The target is a homeodomain-like domain-containing protein from Hymenobacter.

Target sequence: MVLTKSVHPDPGMEPLTREQQIEALRKNLTVADQEKICARHHIGRATYYRIIQAFDLKNKVMLDIVQLAEANKQAADQRAEQAAASLKKLL

Starting nanobody, numbered sequentially along its chain: QVQLVESGGRLVQTGGSLRLSCAASGDIGSVLAIGWFRQAPGKEREFVAAIFWSLGITYYADSVAGRFTISRDNAKNTVALQMNSLKPEDTAIYYCAAKRISNKSDEYDYWGQGTQVTVSS

Predicted complex (target, then binder):
Amino acid sequence: MVLTKSVHPDPGMEPLTREQQIEALRKNLTVADQEKICARHHIGRATYYRIIQAFDLKNKVMLDIVQLAEANKQAADQRAEQAAASLKKLL
Amino acid sequence: QVQLVESGGRLVQTGGSLRLSCAASGDIGSVLAIGWFRQAPGKEREFVAAIFWSLGITYYADSVAGRFTISRDNAKNTVALQMNSLKPEDTAIYYCAAKRISNKSDEYDYWGQGTQVTVSS
């Protein structure tokens, strides 16, 4: 269905649930990203996951994680958009 | 350059509801997050809520959590702030702001002109 989203239908301007936000976040982070955040903030892997589950954006580490994931998502969307445009020219 | 235009500010009674809108235009592809800030007379501007543009992740100041909801209209490049259970202390000029993906600071890059919200007893 063209209106179906990977998370949930968007009834106008309603926000995602916490669970959907965590899933969106995880889908846009790699192991390399995790290692970078852990090194930058001097934390371990267990603490990294605990911060994501707590989902407190007043936490500077959590904010850094979300900003990285957002940048990754935008870069991925731009690449997909460019690829779609190139295919259109060939057809 | 990103242009932001707020709308929807008006006078409401305590306990009432109000929906603000922020229309974003220009170089939207560079936007990391859209936020709402407010400034009451004689006070410093304070953070209210923000939404990350592509992920849709939201966060709120403690003073508004559970009462305000920030959301994005996927089709219209607009961000809304639904304000429920309004209190007199919510009276302020509300500003929409955008932060670019390249901006590593805590500050927002582009600001709207503001819309007045007044909550009467």
């Amino acid at each position: 269905m063209v209106l179906t989203k990977s998370v949930h239908p968007d009834p106008g301007m309603e926000p995602l649930t916490r669970e959907q936000q965590i899933e969106a976040l995880r889908k846009n982070l790699t192991v390399a990203d995790q290692e970078k955040i852990c090194a930058r903030h001097h934390i371990g892997r267990a603490t990294y996951y605990r911060i994501i589950q707590a989902f407190d954006l007043k936490n500077k580490v959590m904010l850094d994680i979300v900003q990285l994931a957002e940048a990754n998502k935008q870069a991925a969307d731009q690449r997909a958009e460019q690829a779609a445009a190139s295919l259109k020219k060939l057809l | 350059q990103v242009q932001l235009v707020e709308s929807g500010g008006r006078l409401v009674q305590t306990g009432g509801s109000l929906r603000l809108s922020c229309a974003a235009s220009g170089d939207i592809g560079s936007v990391l997050a859209i936020g709402w800030f407010r400034q009451a007379p004689g006070k410093e501007r304070e953070f209210v809520a923000a939404i990350f543009w592509s992920l849709g992740i939201t966060y709120y100041a403690d003073s508004v959590a559970g009462r305000f909801t920030i959301s994005r209209d996927n089709a219209k490049n607009t961000v809304a702030l639904q304000m429920n259970s309004l209190k007199p202390e919510d009276t302020a000029i509300y500003y929409c702001a955008a932060k670019r993906i390249s901006n590593k600071s805590d500050e927002y890059d582009y600001w709207g002109q503001g819309t007045q919200v007044t909550v009467s007893s």

Every structure and binding effect described here is predicted by computation rather than measured.

## Round 1: Leu32 to Arg

Mutating the binder's Leu32, in CDR1, to Arg is predicted to destabilize the complex. Leucine rests against target Gln67 and Glu70, whereas arginine keeps only Gln67, to which it hydrogen-bonds. Binder Trp53 gains a backbone hydrogen bond to target Glu70, but binder Lys99 loses its bond to Gln67. The long side chain may simply displace an existing partner. The starting design remains the current lead.

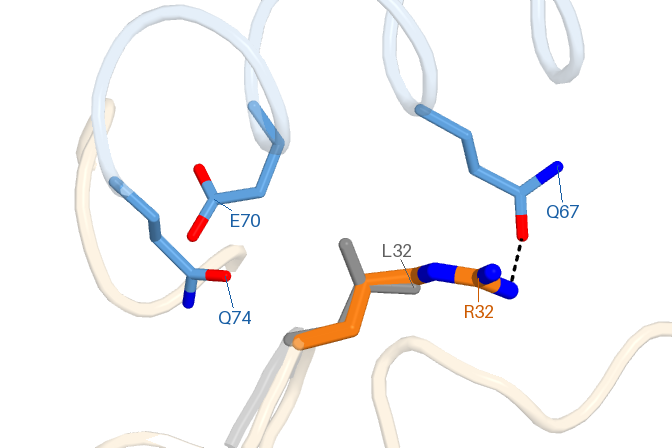
Leu32 to Arg near target Gln67, Glu70 and Gln74, with the old side chain gray, the new one orange and target residues blue. In every panel, a dashed line is a polar contact in that particular model; the description keeps to bonds found in a majority of the models.

## Round 2: Ser54 to His

With Ser54 to His in CDR2, predicted binding is essentially unchanged. Histidine keeps the backbone hydrogen bond to target Glu70 and the contact with Lys73, trading serine's side-chain bond for packing against Glu70 and Gln74. Binder Lys99 again releases target Gln67. Gains and losses appear to balance, and serine stays.

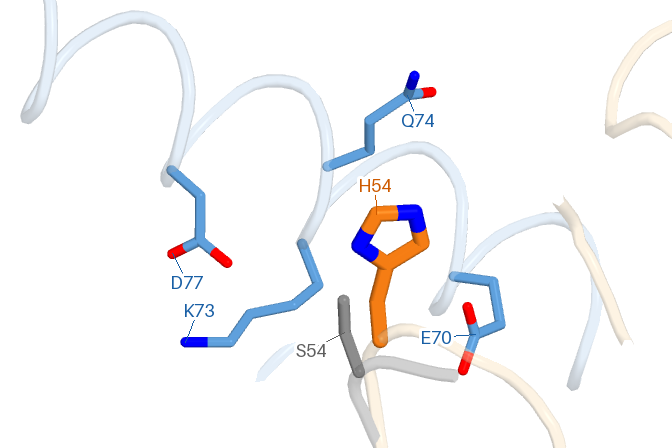
Ser54 to His beside target Glu70, Lys73, Gln74 and Asp77.

## Round 3: Leu32 to Ser

The Leu32 to Ser mutant is predicted to bind better. Serine gives up leucine's packing and only grazes target Glu70 and Gln74, while binder Ile101 now lies against Glu70. Together with the arginine result, this suggests that a small residue here lets neighboring side chains settle onto the target helix. This design becomes the current lead.

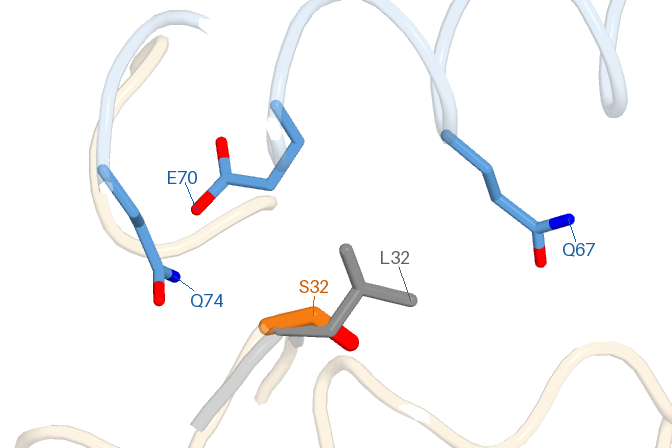
Leu32 to Ser with target Gln67, Glu70 and Gln74.

## Round 4: Phe52 to Asn

Predicted affinity is lower when Phe52, in CDR2, changes to Asn. The ring covers target Leu57, Val66, Gln67 and Glu70, and asparagine replaces all this with a hydrogen bond to Glu70. The binder shifts, breaking the bonds from its Ser54 to target Glu70 and from its Val31 to target Gln74. A small polar group seems a poor substitute for broad nonpolar contact, and Phe52 is retained.

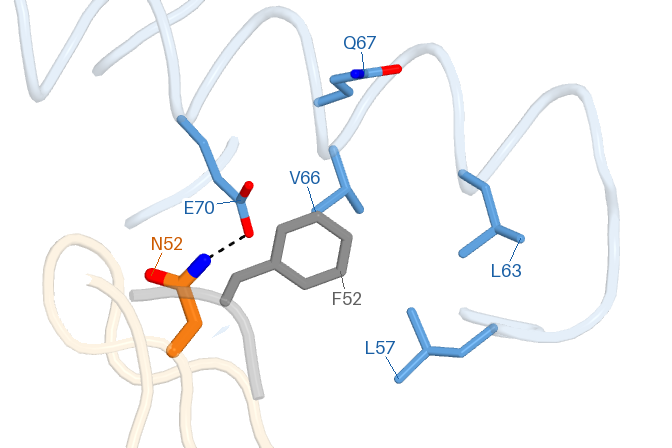
Phe52 to Asn facing target Leu57, Leu63, Val66, Gln67 and Glu70.

## Round 5: Val31 to Phe

Val31 to Phe, in CDR1, comes out level with the current lead in the prediction. Both residues reach target Gln74 through a backbone hydrogen bond, so the side chain probably matters little. Binder Lys99 loses its bond to target Gln67 at no evident cost. The mutation is not carried forward.

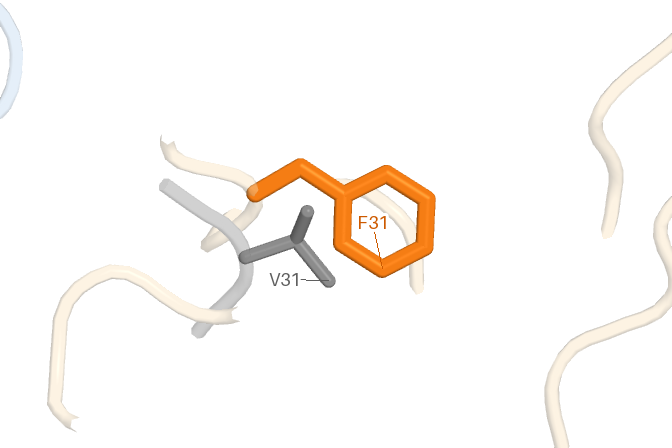
Val31 to Phe, with no target residue close enough to be drawn.

## Round 6: Lys104 to Pro

Changing Lys104 to Pro in CDR3 leaves predicted affinity about the same. Either residue merely brushes target Gln67, while binder Phe52 exchanges a contact with target Leu57 for one with Leu63. This peripheral position seems to need neither a charge nor a flexible backbone. The current lead stands.

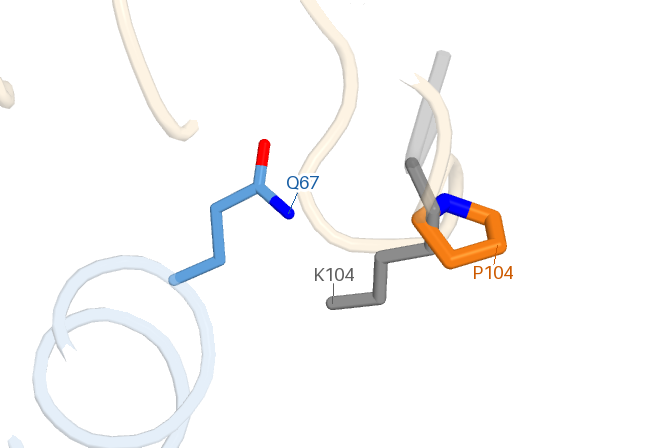
Lys104 to Pro near target Gln67.

## Round 7: Ala33 to Lys

Ala33 to Lys, in CDR1, is predicted to stabilize the complex. Alanine has no lasting contact with the target, and lysine only skims its Gln67. The clearer changes are in CDR2: binder Phe52 moves from target Leu57 to Leu63, binder Ile57 picks up Leu57, and binder Tyr59 adds Leu63. The benefit may therefore be indirect, through fuller coverage of these leucines. The mutant, now carrying Ser32 and Lys33, becomes the current lead.

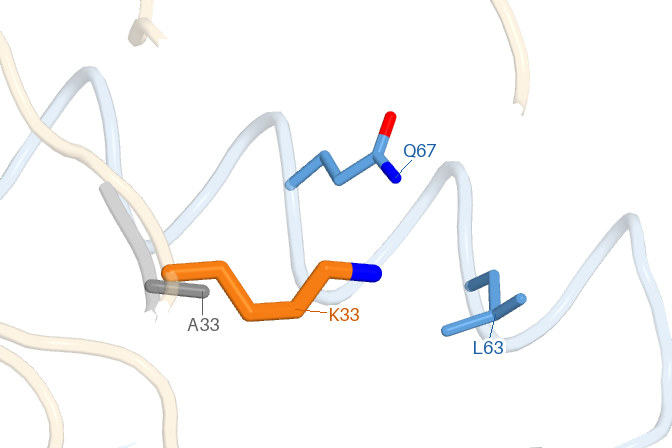
Ala33 to Lys with target Leu63 and Gln67.

## Round 8: Ile57 to Tyr

The design with Ile57 to Tyr, in CDR2, is predicted to bind worse. Isoleucine sits among target Gln21, Leu25, Phe55, Leu57 and Val66. Tyrosine keeps these partners, reaches Val7 and hydrogen-bonds to the backbone of Gln21 and Leu25. However, the binder repositions: its Leu55 leaves target Ala24 and Asn28, and its Thr58 loses a backbone bond to Gln21. The larger ring apparently fits only at its neighbors' expense, so isoleucine stays.

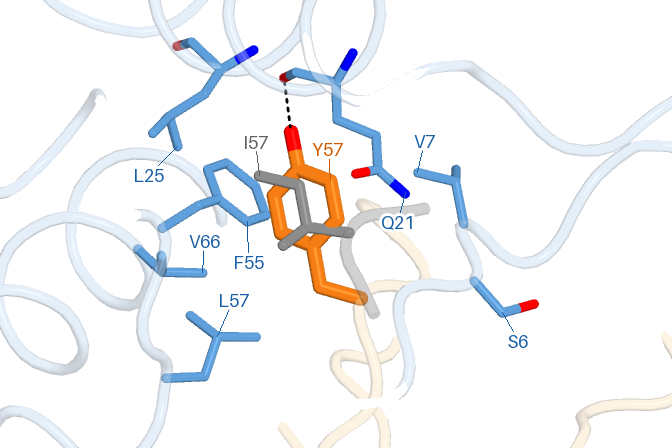
Ile57 to Tyr among target Ser6, Val7, Gln21, Leu25, Phe55, Leu57 and Val66.

## Round 9: Ser54 to Asn

Ser54 to Asn makes no clear difference to predicted binding. Asparagine preserves both hydrogen bonds to target Glu70 and the contact with Lys73, and adds packing on Glu70 and Gln74. As with histidine, the backbone bond to target Gln74 passes from binder Val31 to Gly29. The site appears to accept polar residues of different sizes without rewarding the extra contact. Serine is kept.

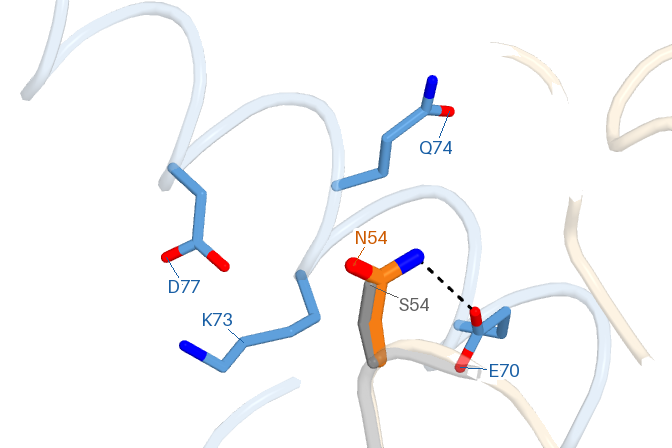
Ser54 to Asn beside target Glu70, Lys73, Gln74 and Asp77.

## Round 10: Ile101 to Leu

Predicted binding is unchanged by Ile101 to Leu in CDR3. Isoleucine lies against target Glu70 and Ala71, whereas leucine lies against Ala71 and Gln74 and makes a backbone hydrogen bond to Gln67. The two isomers seem to cover this stretch of helix equally well, and the mutation is not adopted.

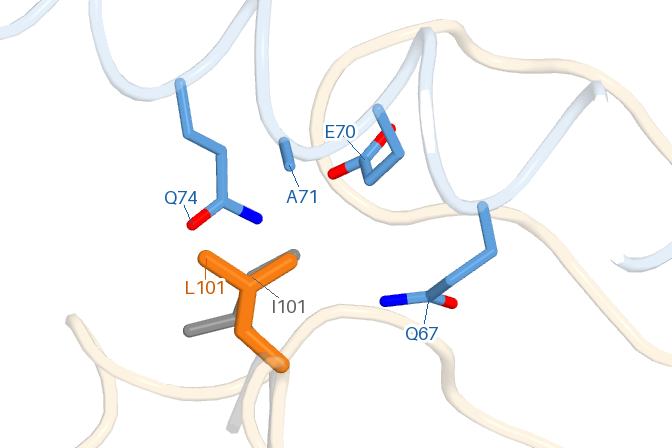
Ile101 to Leu along target Gln67, Glu70, Ala71 and Gln74.

## Round 11: Lys104 to Arg

Lys104 to Arg comes out neither ahead nor behind in the prediction. Lysine makes no consistent target contact in the current lead, while arginine approaches the like-charged target Arg40. Any repulsion appears minor, perhaps because solvent screens it at the edge of the interface. Lysine remains.

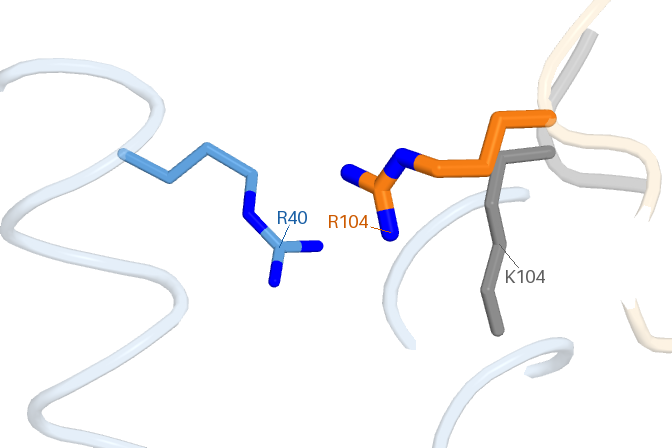
Lys104 to Arg near target Arg40.

## Round 12: Lys33 to Pro

With Lys33 to Pro, predicted binding is reduced. The faint contact with target Gln67 disappears, as do two contacts that arrived with lysine: binder Ile57 with target Leu57, and binder Tyr59 with target Leu63. Binder Ser32 gains packing and a hydrogen bond with target Glu70, evidently too little to compensate. The pattern fits an indirect role for Lys33, though proline may also constrain the backbone. The current lead keeps lysine.

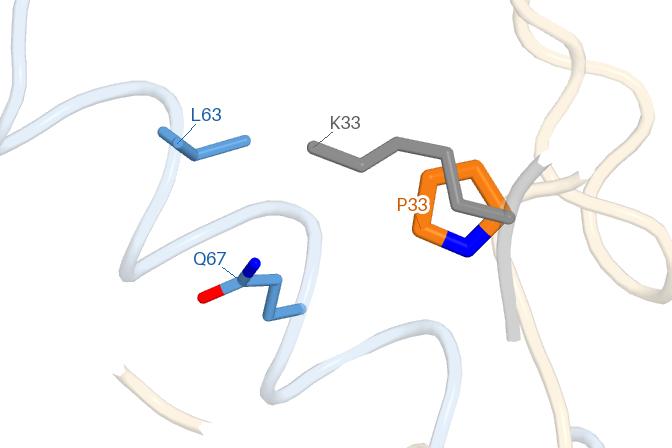
Lys33 to Pro with target Leu63 and Gln67.

## Round 13: Leu55 to His

Leu55 to His, in CDR2, falls far behind in the prediction. Leucine bridges two target helices, touching Ala24 and Asn28 on one and Ala69, Glu70 and Lys73 on the other. Histidine hydrogen-bonds to the backbone of Val66 and Glu70 but loses Ala24, Asn28 and Lys73. Binder Ile57, Thr58 and Tyr59 also shed contacts. Filling the space between the helices seems to matter more than adding polar bonds, and leucine is retained.

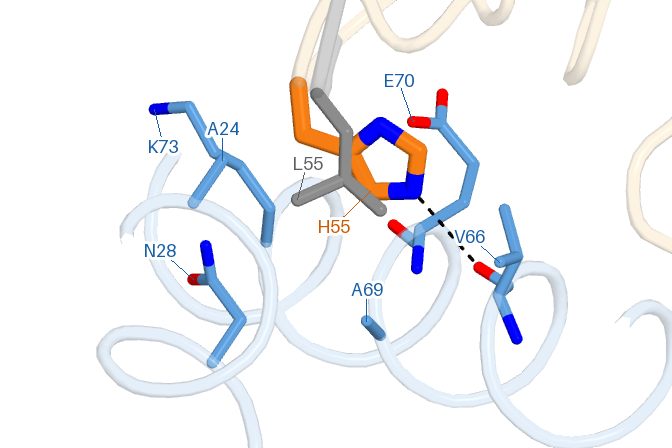
Leu55 to His amid target Ala24, Asn28, Val66, Ala69, Glu70 and Lys73.

## Round 14: Phe52 to Pro

For Phe52 to Pro, predicted affinity is much lower. In the current lead, the ring spans target Leu63, Val66, Gln67 and Glu70. The mutant has no reliably modelled placement on the target, so its contacts cannot explain the result. Proline removes the aromatic surface and may also distort CDR2. The mutation is discarded.

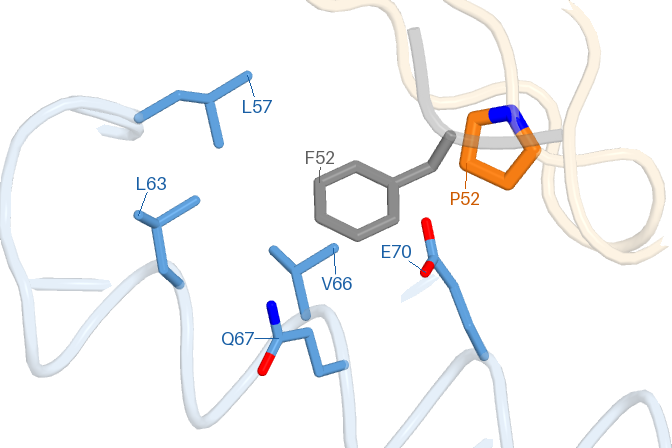
Phe52 to Pro with target Leu57, Leu63, Val66, Gln67 and Glu70.

## Round 15: Phe52 to Leu

The Phe52 to Leu mutant is predicted to bind far worse. Leucine holds on to target Val66 and Glu70 but misses Leu63 and Gln67. Binder Ile57 loses target Leu57, and binder Ile101 slips from target Glu70 to Gln74. Taken with asparagine and proline, this suggests that the site needs the breadth of a flat ring, beyond hydrophobicity alone. Phenylalanine stays.

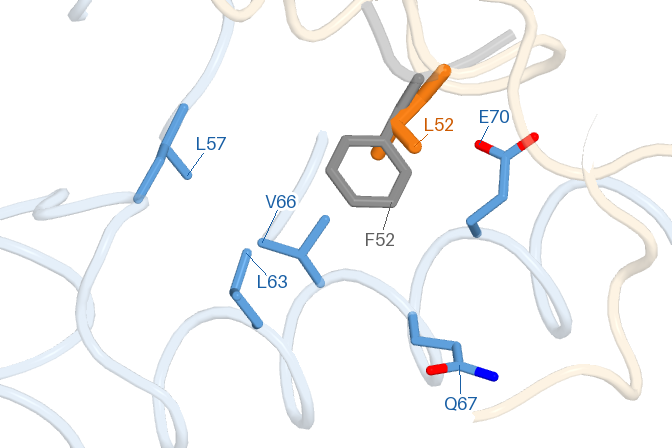
Phe52 to Leu facing target Leu57, Leu63, Val66, Gln67 and Glu70.

## Round 16: Leu55 to Asn

Leu55 to Asn is predicted to destabilize the complex severely. Asparagine adds a side-chain hydrogen bond to target Glu70 but gives up Ala24, Asn28, Ala69 and Lys73, and binder Thr58 loses its backbone bond to target Gln21. Since asparagine is close to leucine in size, and histidine fares similarly, nonpolar character is probably what this site requires. The current lead is unchanged.

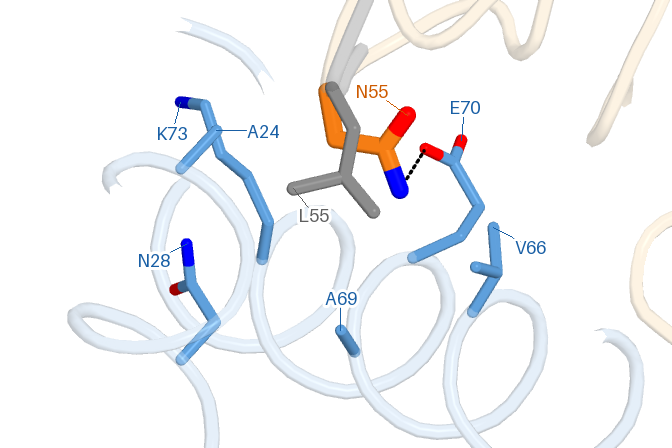
Leu55 to Asn amid target Ala24, Asn28, Val66, Ala69, Glu70 and Lys73.

## Round 17: Ile101 to Tyr

After Ile101 to Tyr, predicted affinity is about the same. Tyrosine keeps target Glu70 and Ala71, adding a hydrogen bond to Glu70 and contact with Gln74. Meanwhile, binder Val31 loses its bond to target Gln74, and binder Ile57 loses target Leu57. These changes may cancel, and isoleucine is kept.

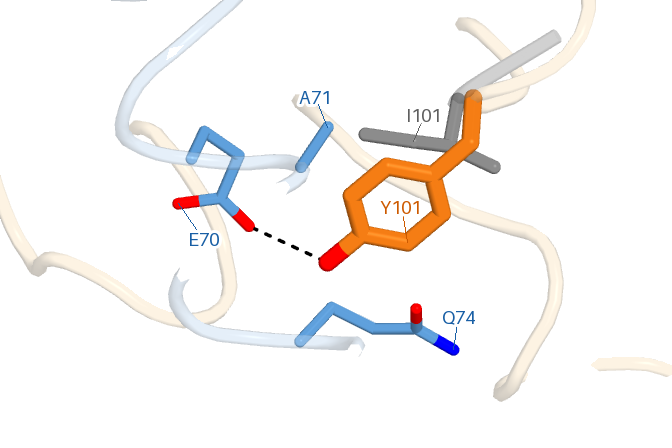
Ile101 to Tyr along target Glu70, Ala71 and Gln74.

## The final design

The best design carries Leu32 to Ser and Ala33 to Lys. It is predicted to bind far better than the starting nanobody, and its interface is modelled with confidence.

Final sequence: QVQLVESGGRLVQTGGSLRLSCAASGDIGSVSKIGWFRQAPGKEREFVAAIFWSLGITYYADSVAGRFTISRDNAKNTVALQMNSLKPEDTAIYYCAAKRISNKSDEYDYWGQGTQVTVSS

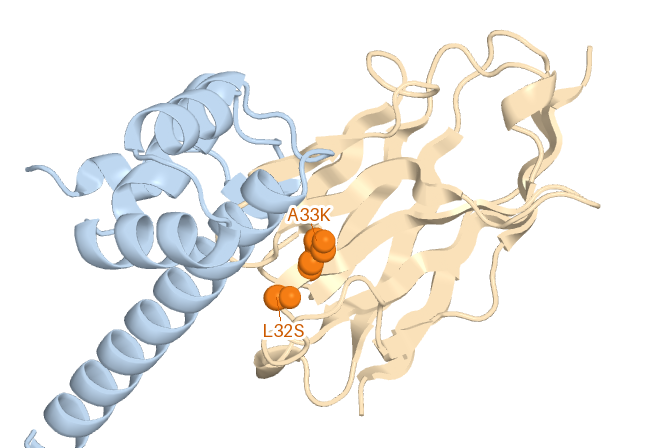
The whole final complex, with the target pale blue, the binder pale orange and the side chains that differ from the start as orange spheres.

## What this target wants from a binder

The predictions favor a nonpolar CDR2 core: an aromatic ring at binder position 52 over target Leu63, Val66, Gln67 and Glu70, a leucine at 55 between the helices bearing target Ala24 and Ala69, and a compact isoleucine at 57 against target Leu25, Phe55, Leu57 and Val66. Binder Tyr59 extends this surface over target Leu57 and Leu63.

Polar contacts surround the core. Binder Ser54, Thr58 and the Val31 backbone hydrogen-bond to target Glu70, Gln21 and Gln74, respectively. Binder Asp62 and Asp106 form salt bridges with target Lys58 and Lys60, although neither these aspartates nor Thr58 and Tyr59 are tested by mutation.

In CDR1, the predictions favor a small serine at 32 and lysine at 33, both of which seem to act through other residues' packing. Binder positions 31, 54, 101 and 104 tolerate the substitutions tried without a predicted gain. The predictions argue against losing the ring at 52, polar residues at 55, tyrosine's bulk at 57, arginine at 32 and proline at 33. In the core, new hydrogen bonds do not make up for lost or displaced packing.